Redesigning a small binder for a diguanylate cyclase

The target is a diguanylate cyclase from Gammaproteobacteria, possibly just one domain of it. Such enzymes make the bacterial messenger cyclic di-GMP.

Target sequence: MIVVFFDFAINKQIINAKHYHQPLSIILIDIDYFKLFNDNLGHVKGDMCLKSVATTIQNSLLRSSDTVSRYGGEEFVVLLPNTDNQGARCVAHRIQQNVASLAITHPNSDISQTVTVSQGIATLKANQLPSQLIDVADSYLYKAKELGRNQYYGT

Starting binder, 69 residues: DDDDEFSEFLKALMEEAVERLVKAYKEGKITKEEYREALKLYADFYMEAFKKYGNPDYLEYVIEFFKKQ

Predicted structure:
Amino acid sequence: MIVVFFDFAINKQIINAKHYHQPLSIILIDIDYFKLFNDNLGHVKGDMCLKSVATTIQNSLLRSSDTVSRYGGEEFVVLLPNTDNQGARCVAHRIQQNVASLAITHPNSDISQTVTVSQGIATLKANQLPSQLIDVADSYLYKAKELGRNQYYGT
Amino acid sequence: DDDDEFSEFLKALMEEAVERLVKAYKEGKITKEEYREALKLYADFYMEAFKKYGNPDYLEYVIEFFKKQ
């Protein structure tokens, strides 16, 4: 079960980060205008899009310790151990470029002819619990959407 | 003391992790079997974490905490 695996993984990585004094970052990722994609192209194409985006995010992760999990219907979470905010921004940028390279047609997107993602980056601060870290990433994901989508945001 | 402070952090992590797991089960996002397997995994994990990184005085609390679940 995806939710259980991510919850366990983030707990493990927060413990390691605090004990070894290492940075930890997460990225929440949402497919822009995905409800419109499904409404117009159907759920079969929507599921194919989700699979393609998930595979692309996975292939954008260069370390074996970095993971991507499905976080909801159209959301993904990337867990980046030993990664500070600058490093997480580099990963987010690579994800953005690689999703754009998929060139999956999205005729009903207001911002692009192809599928894009918005990303919220959070880097662990001392004594944050998983829910607090995720909430920060979610707030930054919301800001990326407010600023026009197809971008990453977070400090 | 750093061990006590870290152990309080581990305790908070453990309690939140189980709370989220219980919520997922009550909302029907996981089966009863998945819930029970996850509880065993979490119990083993947190017992080892307190032994390795924390104050072992917390081990009885960890045992009793998971018995209540």

The site is a mostly helical stretch at the start of the target chain, together with a loop and the beginning of a helix at N127 to S131. The binder meets it with two helices. All structures and effects on binding here come from computer prediction, with no laboratory measurement behind them. Each round alters the best design so far, called the reference.

Round 1. Q: The binder's F6 lies against the target's K18 and H19, and its L10 against I15. True or false: with F to M at position 6 and L to Y at position 10, predicted binding weakens? A: True. M6 keeps K18 but loses H19, while Y10 still meets I15. The larger ring may fit poorly there, though the contacts cannot assign blame.

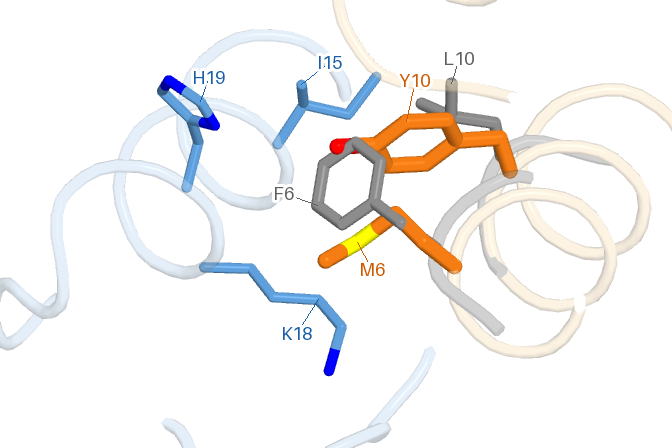
F to M at 6 and L to Y at 10 beside the target's I15, K18 and H19, with old side chains gray, new ones orange and target residues blue. These views use one predicted model apiece and draw its polar contacts as dashes; only those that persist from model to model count as bonds in the text.

Round 2. Q: The binder's E16 touches the target's L129 and S131, hydrogen bonding to the serine's side chain and backbone. What is the net effect of E to Q at position 16? A: A large predicted loss. Q16 only grazes this patch, and the binder's A12 and L13 lose L129. A charged carboxylate probably accepts those hydrogen bonds better than a neutral amide, securing the neighboring packing too.

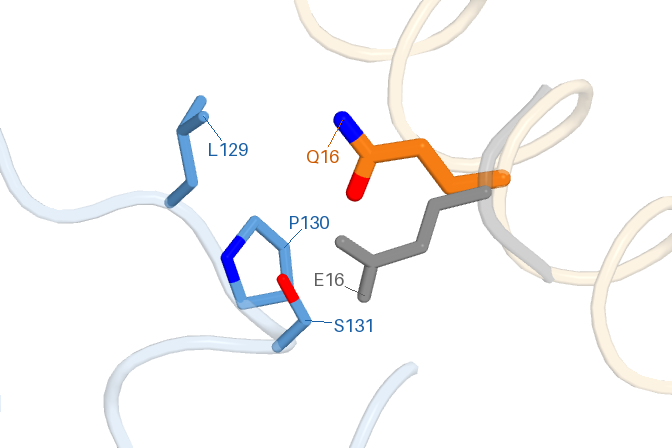
E to Q at 16, with the target's L129, P130 and S131.

Round 3. Q: The binder's F6 meets the target's K18 and H19, and its E34 meets M1. What would you expect from F to A at position 6 and E to Y at position 34? A: Expect weaker binding. Y34 adds contact with the target's V4 and a hydrogen bond to M1's backbone, but A6 makes no lasting contact. The loss at position 6 may outweigh those additions.

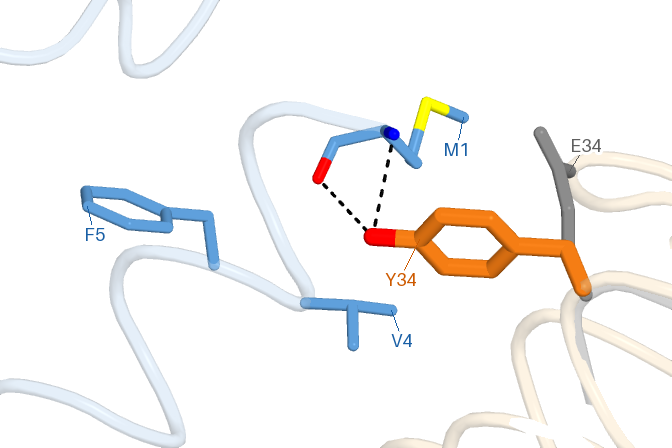
E to Y at 34, with the target's M1, V4 and F5.

Round 4. Q: The binder's A24 has no stable contact, and its A38 just brushes the target's V4. How would you classify A to K at position 24 with A to F at position 38? A: Predicted to enhance affinity, so this becomes the reference. K24 reaches the target's V3 and V4 and forms a salt bridge with D7, while F38 settles against V4, F5 and F8. Both plausibly help by reaching surface that alanine cannot.

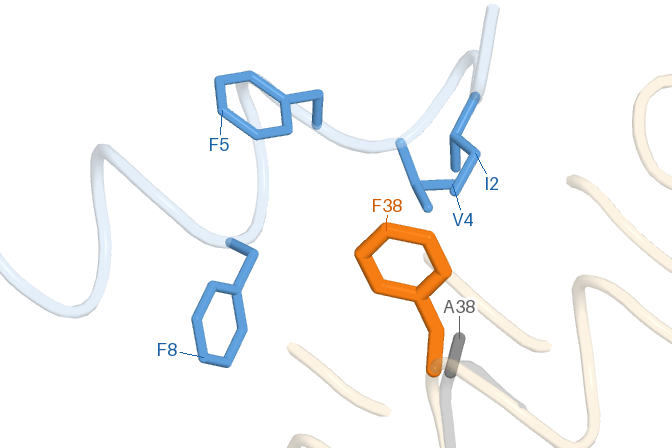
A to F at 38, with the target's I2, V4, F5 and F8.

Round 5. Q: The binder's F6 rests on the target's K18 and H19, and its L21 on V4. Can F to P at position 6 with L to F at position 21 out-bind the reference? A: No, it falls far short in the prediction. F21 still touches the target's V4, but P6 loses hold of the target. Proline may also disturb the binder's first helix, since it has no backbone NH to donate.

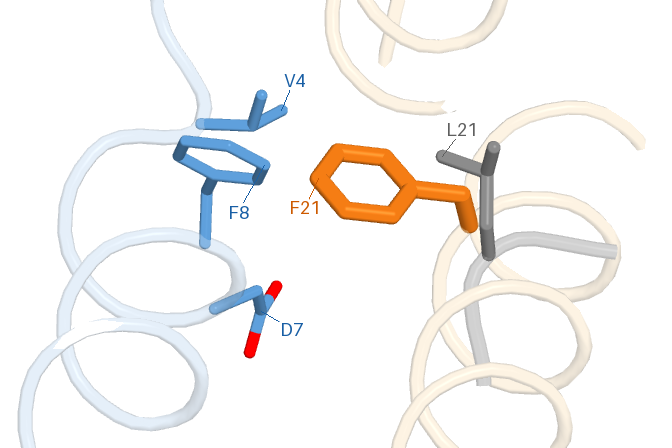
L to F at 21, with the target's V4, D7 and F8.

Round 6. Q: The binder's A17 grazes the target's N11, and its K24 contacts V3, V4 and D7. True or false: A to W at position 17 with K to S at position 24 lowers predicted affinity? A: True. W17 spreads over the target's D7, F8 and N11, but the binder's L41 loses F8, and S24 keeps neither the lysine's packing nor its salt bridge. Crowding and the lost charge pair could both contribute.

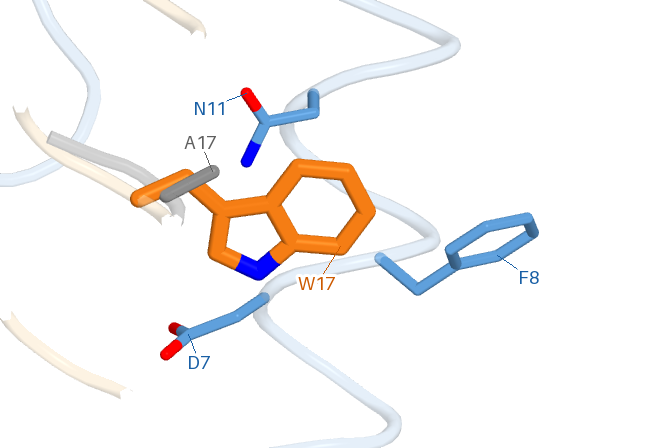
A to W at 17, with the target's D7, F8 and N11.

Round 7. Q: The binder's F38 covers the target's V4, F5 and F8, and its Y53 covers I15 and H19. What is the net effect of F to L at position 38 and Y to S at position 53? A: A net loss in predicted binding. L38 retains only V4, S53 no longer engages the target, and the binder's F6 loses H19. Smaller side chains seem to leave both ends of the site less well covered.

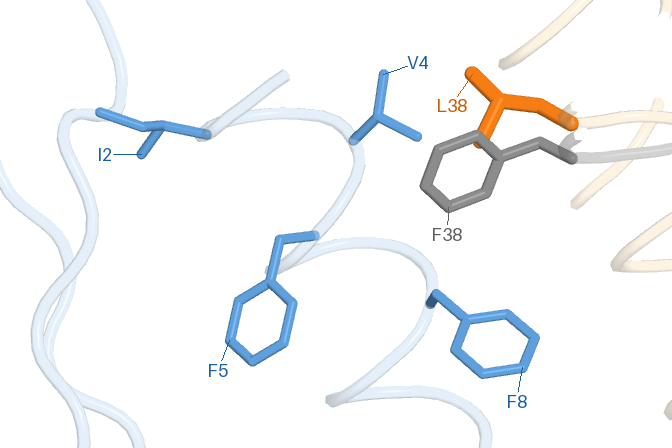
F to L at 38, with the target's I2, V4, F5 and F8.

Round 8. Q: The binder's L41 sits against the target's F8. What would you expect from L to M at position 41? A: Expect roughly unchanged binding, and the reference keeps its leucine. M41 meets the same ring, so a similarly sized nonpolar side chain apparently serves as well.

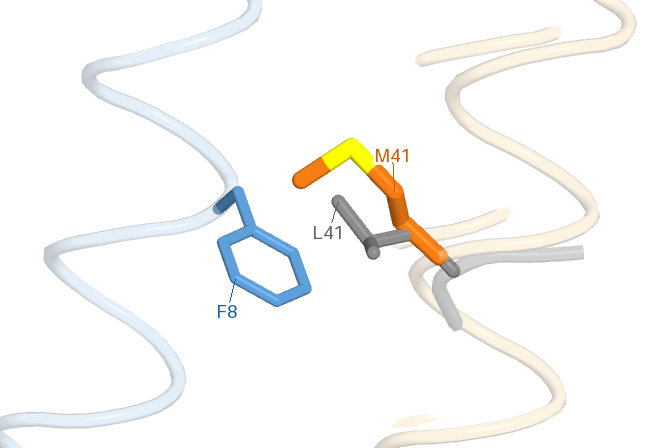
L to M at 41, with the target's F8.

Round 9. Q: The binder's loop residue I30 touches the target's V4, and its Y53 touches I15 and H19. Is I to M at position 30 with Y to S at position 53 enhancing, reducing or neutral? A: Predicted to reduce affinity. M30 keeps V4, while S53 again loses contact and the binder's F6 again loses H19. The echo of round 7 points toward the missing tyrosine.

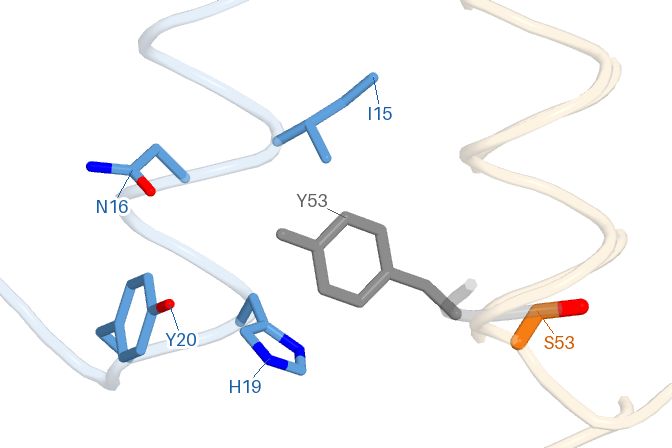
Y to S at 53, with the target's I15, N16, H19 and Y20.

Round 10. Q: The binder's L13 nestles among the target's I14, I15, L129 and P130, while its Y46 touches I15 and hydrogen bonds to N11. Can L to F at position 13 with Y to T at position 46 beat the reference? A: No, it is predicted to do far worse. The model cannot place this binder reliably, so there are no new contacts to interpret. A rigid ring may crowd leucine's niche, and threonine may be too short to reach N11.

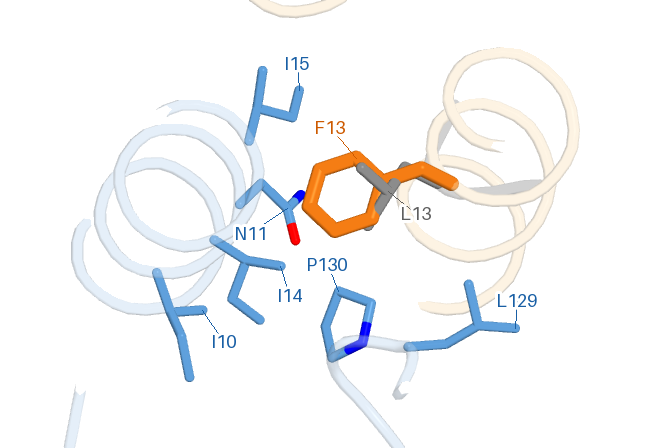
L to F at 13, with the target's I10, N11, I14, I15, L129 and P130.

Round 11. Q: The binder's A17 lightly touches the target's N11, and its L21 lies on V4. True or false: A to I at position 17 with L to N at position 21 weakens modelled binding? A: True, by a wide margin. I17 meets the target's D7, N21 only skims V4 and D7, and the binder's F38 loses V4. A nonpolar group beside a charge and a polar one beside valine both look like poor matches.

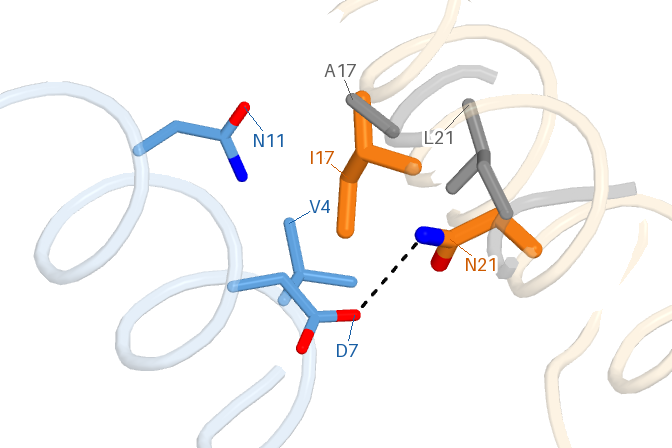
A to I at 17 and L to N at 21, with the target's V4, D7 and N11.

Round 12. Q: The binder's A17 brushes the target's N11, and its Y53 rests on I15 and H19. What is the net effect of A to E at position 17 and Y to E at position 53? A: A large predicted loss. E17 hydrogen bonds to the target's N11 and touches F8, while E53 keeps H19 but loses I15. Partly burying a charge beside F8 and giving up aromatic cover may cost more than the hydrogen bond repays.

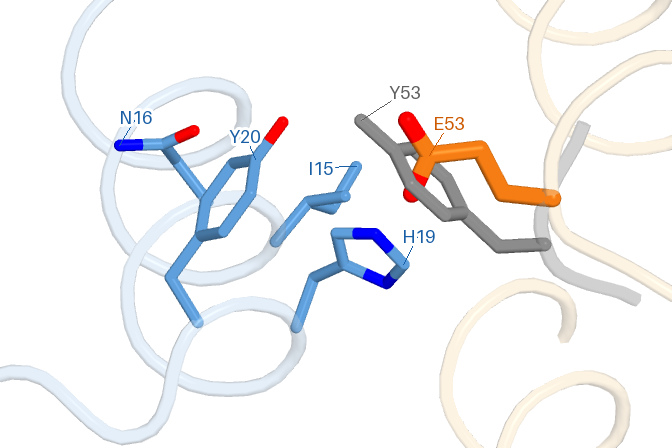
Y to E at 53, with the target's I15, N16, H19 and Y20.

Round 13. Q: The binder's L41 contacts the target's F8, and its Y46 contacts N11 and I15. What would you expect from L to I at position 41 and Y to T at position 46? A: Expect weaker binding. I41 still meets F8, but T46 loses the tyrosine's hydrogen bond and packing, the likelier cause. The drop is milder than in round 10, suggesting that the binder's F13 added to the damage there.

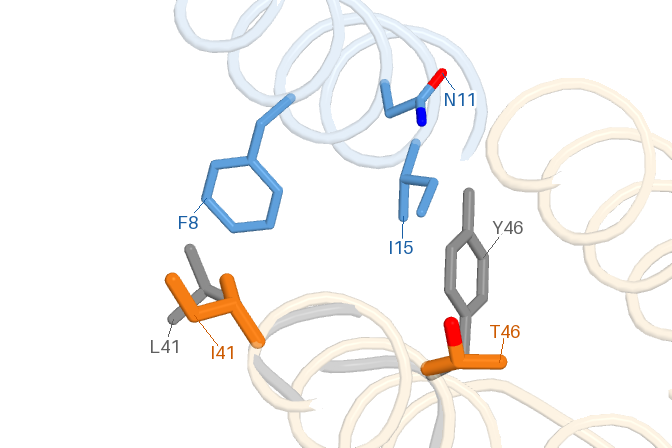
L to I at 41 and Y to T at 46, with the target's F8, N11 and I15.

Round 14. Q: The binder's L13 fits among the target's I14, I15, L129 and P130, and its R20 forms a salt bridge with D7. How would you classify L to Y at position 13 with R to A at position 20? A: Strongly affinity-reducing, in the prediction. A20 loses the salt bridge, while Y13 adds the target's K18 and Q128, hydrogen bonding to the latter's backbone. However, the binder's F9, A12 and E16 all shed contacts, as though the ring pushes its neighbors away.

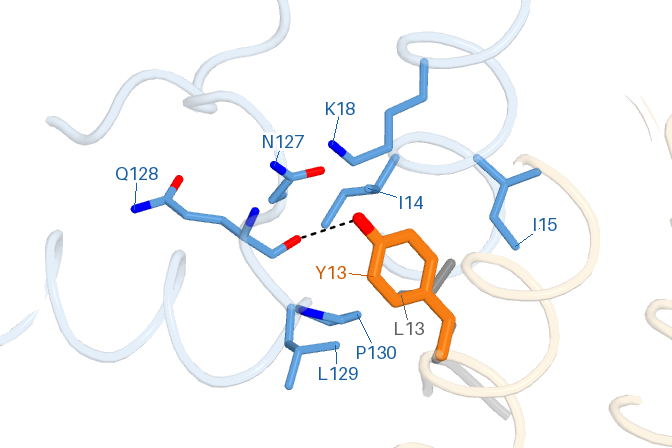
L to Y at 13, with the target's I14, I15, K18 and N127 to P130.

Round 15. Q: The binder's F6 lies on the target's K18 and H19, and its R20 pairs with D7. Can F to M at position 6 with R to I at position 20 out-bind the reference? A: Yes, the prediction says it can, and it becomes the reference. M6 touches only K18 and I20 merely grazes D7, so the contacts do not explain the gain. Perhaps the binder's K24 is partner enough for D7. In hindsight, the binder's Y10 and Y13 look the likelier problems in rounds 1 and 14.

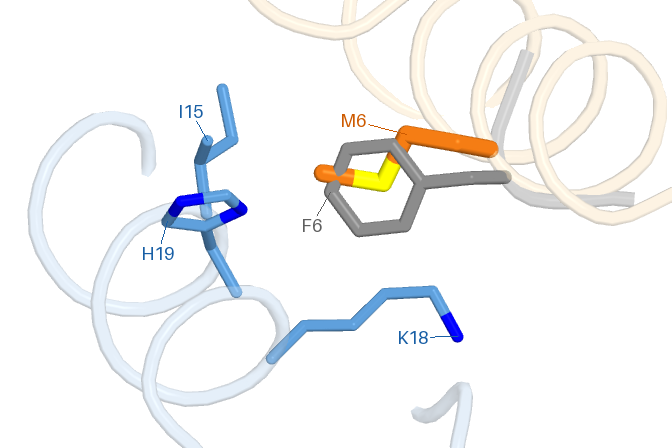
F to M at 6, with the target's I15, K18 and H19.

Round 16. Q: The binder's F9 meets the target's I14, K18 and N127, and its E16 touches L129 and hydrogen bonds to S131. True or false: F to Y at position 9 with E to I at position 16 lowers predicted affinity? A: True, and sharply. Y9 keeps the old contacts and adds a hydrogen bond to the backbone of the target's Q128. I16 retains L129 but cannot hydrogen bond through its side chain. Given round 2, losing the glutamate is the probable cause.

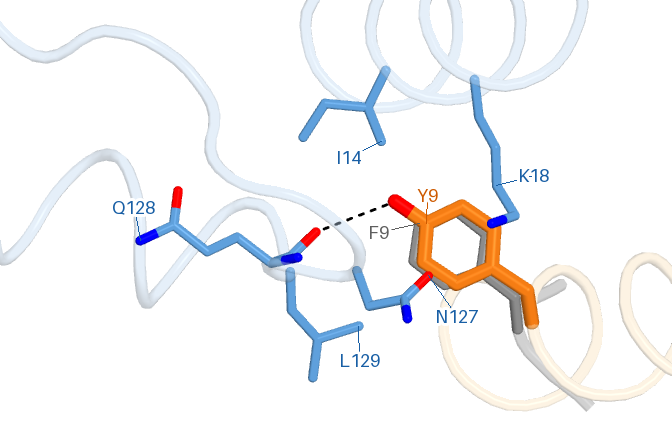
F to Y at 9, with the target's I14, K18 and N127 to L129.

Round 17. Q: The binder's F45 lies against the target's F8, K12 and I15. What is the net effect of F to L at position 45? A: A net gain in predicted binding, making this the reference. L45 keeps those contacts and adds the target's N11. The binder's Y42 now touches N11 and hydrogen bonds to D7's backbone, and its A49 reaches I15. The smaller side chain probably lets the second helix sit closer.

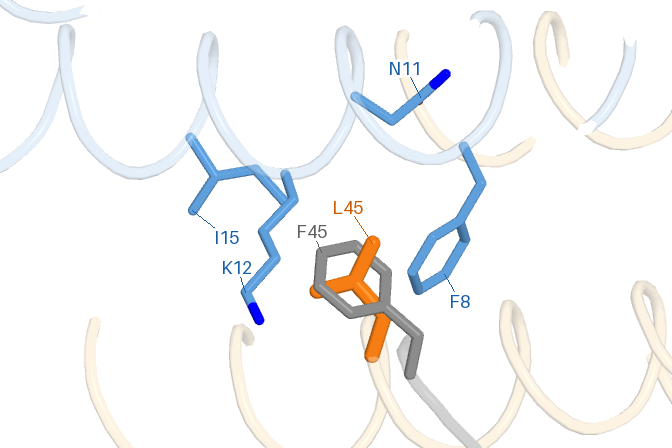
F to L at 45, with the target's F8, N11, K12 and I15.

Round 18. Q: The binder's A17 skims the target's N11, and its L41 rests on F8. What would you expect from A to D at position 17 and L to A at position 41? A: Expect much weaker binding. The binder docks differently, with D17 forming a salt bridge to the target's K12 and A41 touching I15. Adding charge while removing nonpolar bulk near the target's F8 may make the original arrangement unfavorable.

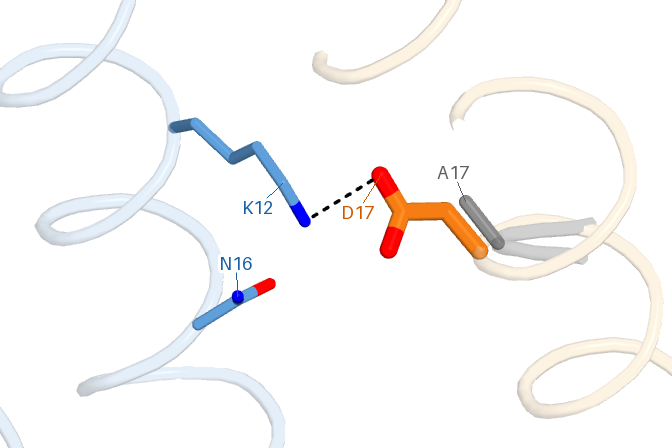
A to D at 17, with the target's K12 and N16 and the earlier binder superimposed on this variant's pose.

The best design overall comes from round 17, carrying M6, I20, K24, F38 and L45. Its interface is modelled with confidence, and it is predicted to bind far better than the starting binder.

Final sequence: DDDDEMSEFLKALMEEAVEILVKKYKEGKITKEEYREFLKLYADLYMEAFKKYGNPDYLEYVIEFFKKQ

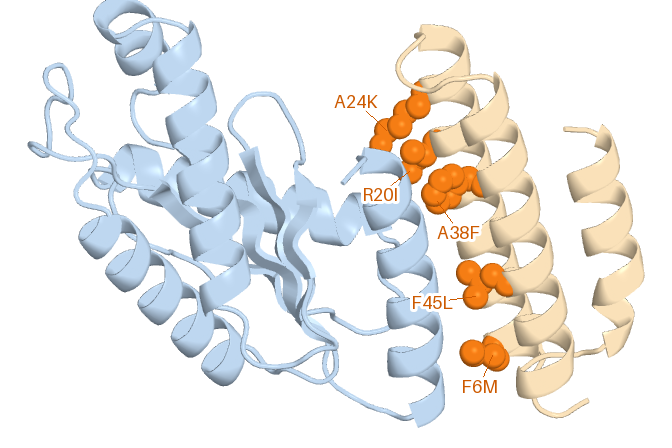
The final complex, with the target pale blue, the binder pale orange and side chains that differ from the start as orange spheres.

So what does this target want? The predictions favor nonpolar cover along its first helix. The binder's F38, L21 and I30 sit at the end with the target's V4, leucine or methionine at 41 meets F8, and Y53 covers I15 and H19. In the middle, binder position 45 does better with leucine than phenylalanine. The binder's F9 and L13 bridge the target's helix and loop, and methionine is acceptable at position 6.

The predictions also favor a few well-placed polar groups. The clearest is the binder's E16 against the target's S131, where even glutamine fares badly. The binder's Y46 bonds to N11, its Y42 to the target's backbone, and its K24 pairs with D7, while arginine at 20 is dispensable.

The predictions disfavor designs with aromatic rings at binder position 13, anything tried in place of alanine at 17, alanine or proline at 6, or smaller replacements for the tyrosines at 46 and 53. Those changes all came in pairs, so each warning is an inference. Extra contacts alone are a poor guide, since several variants gain a hydrogen bond and still lose predicted affinity.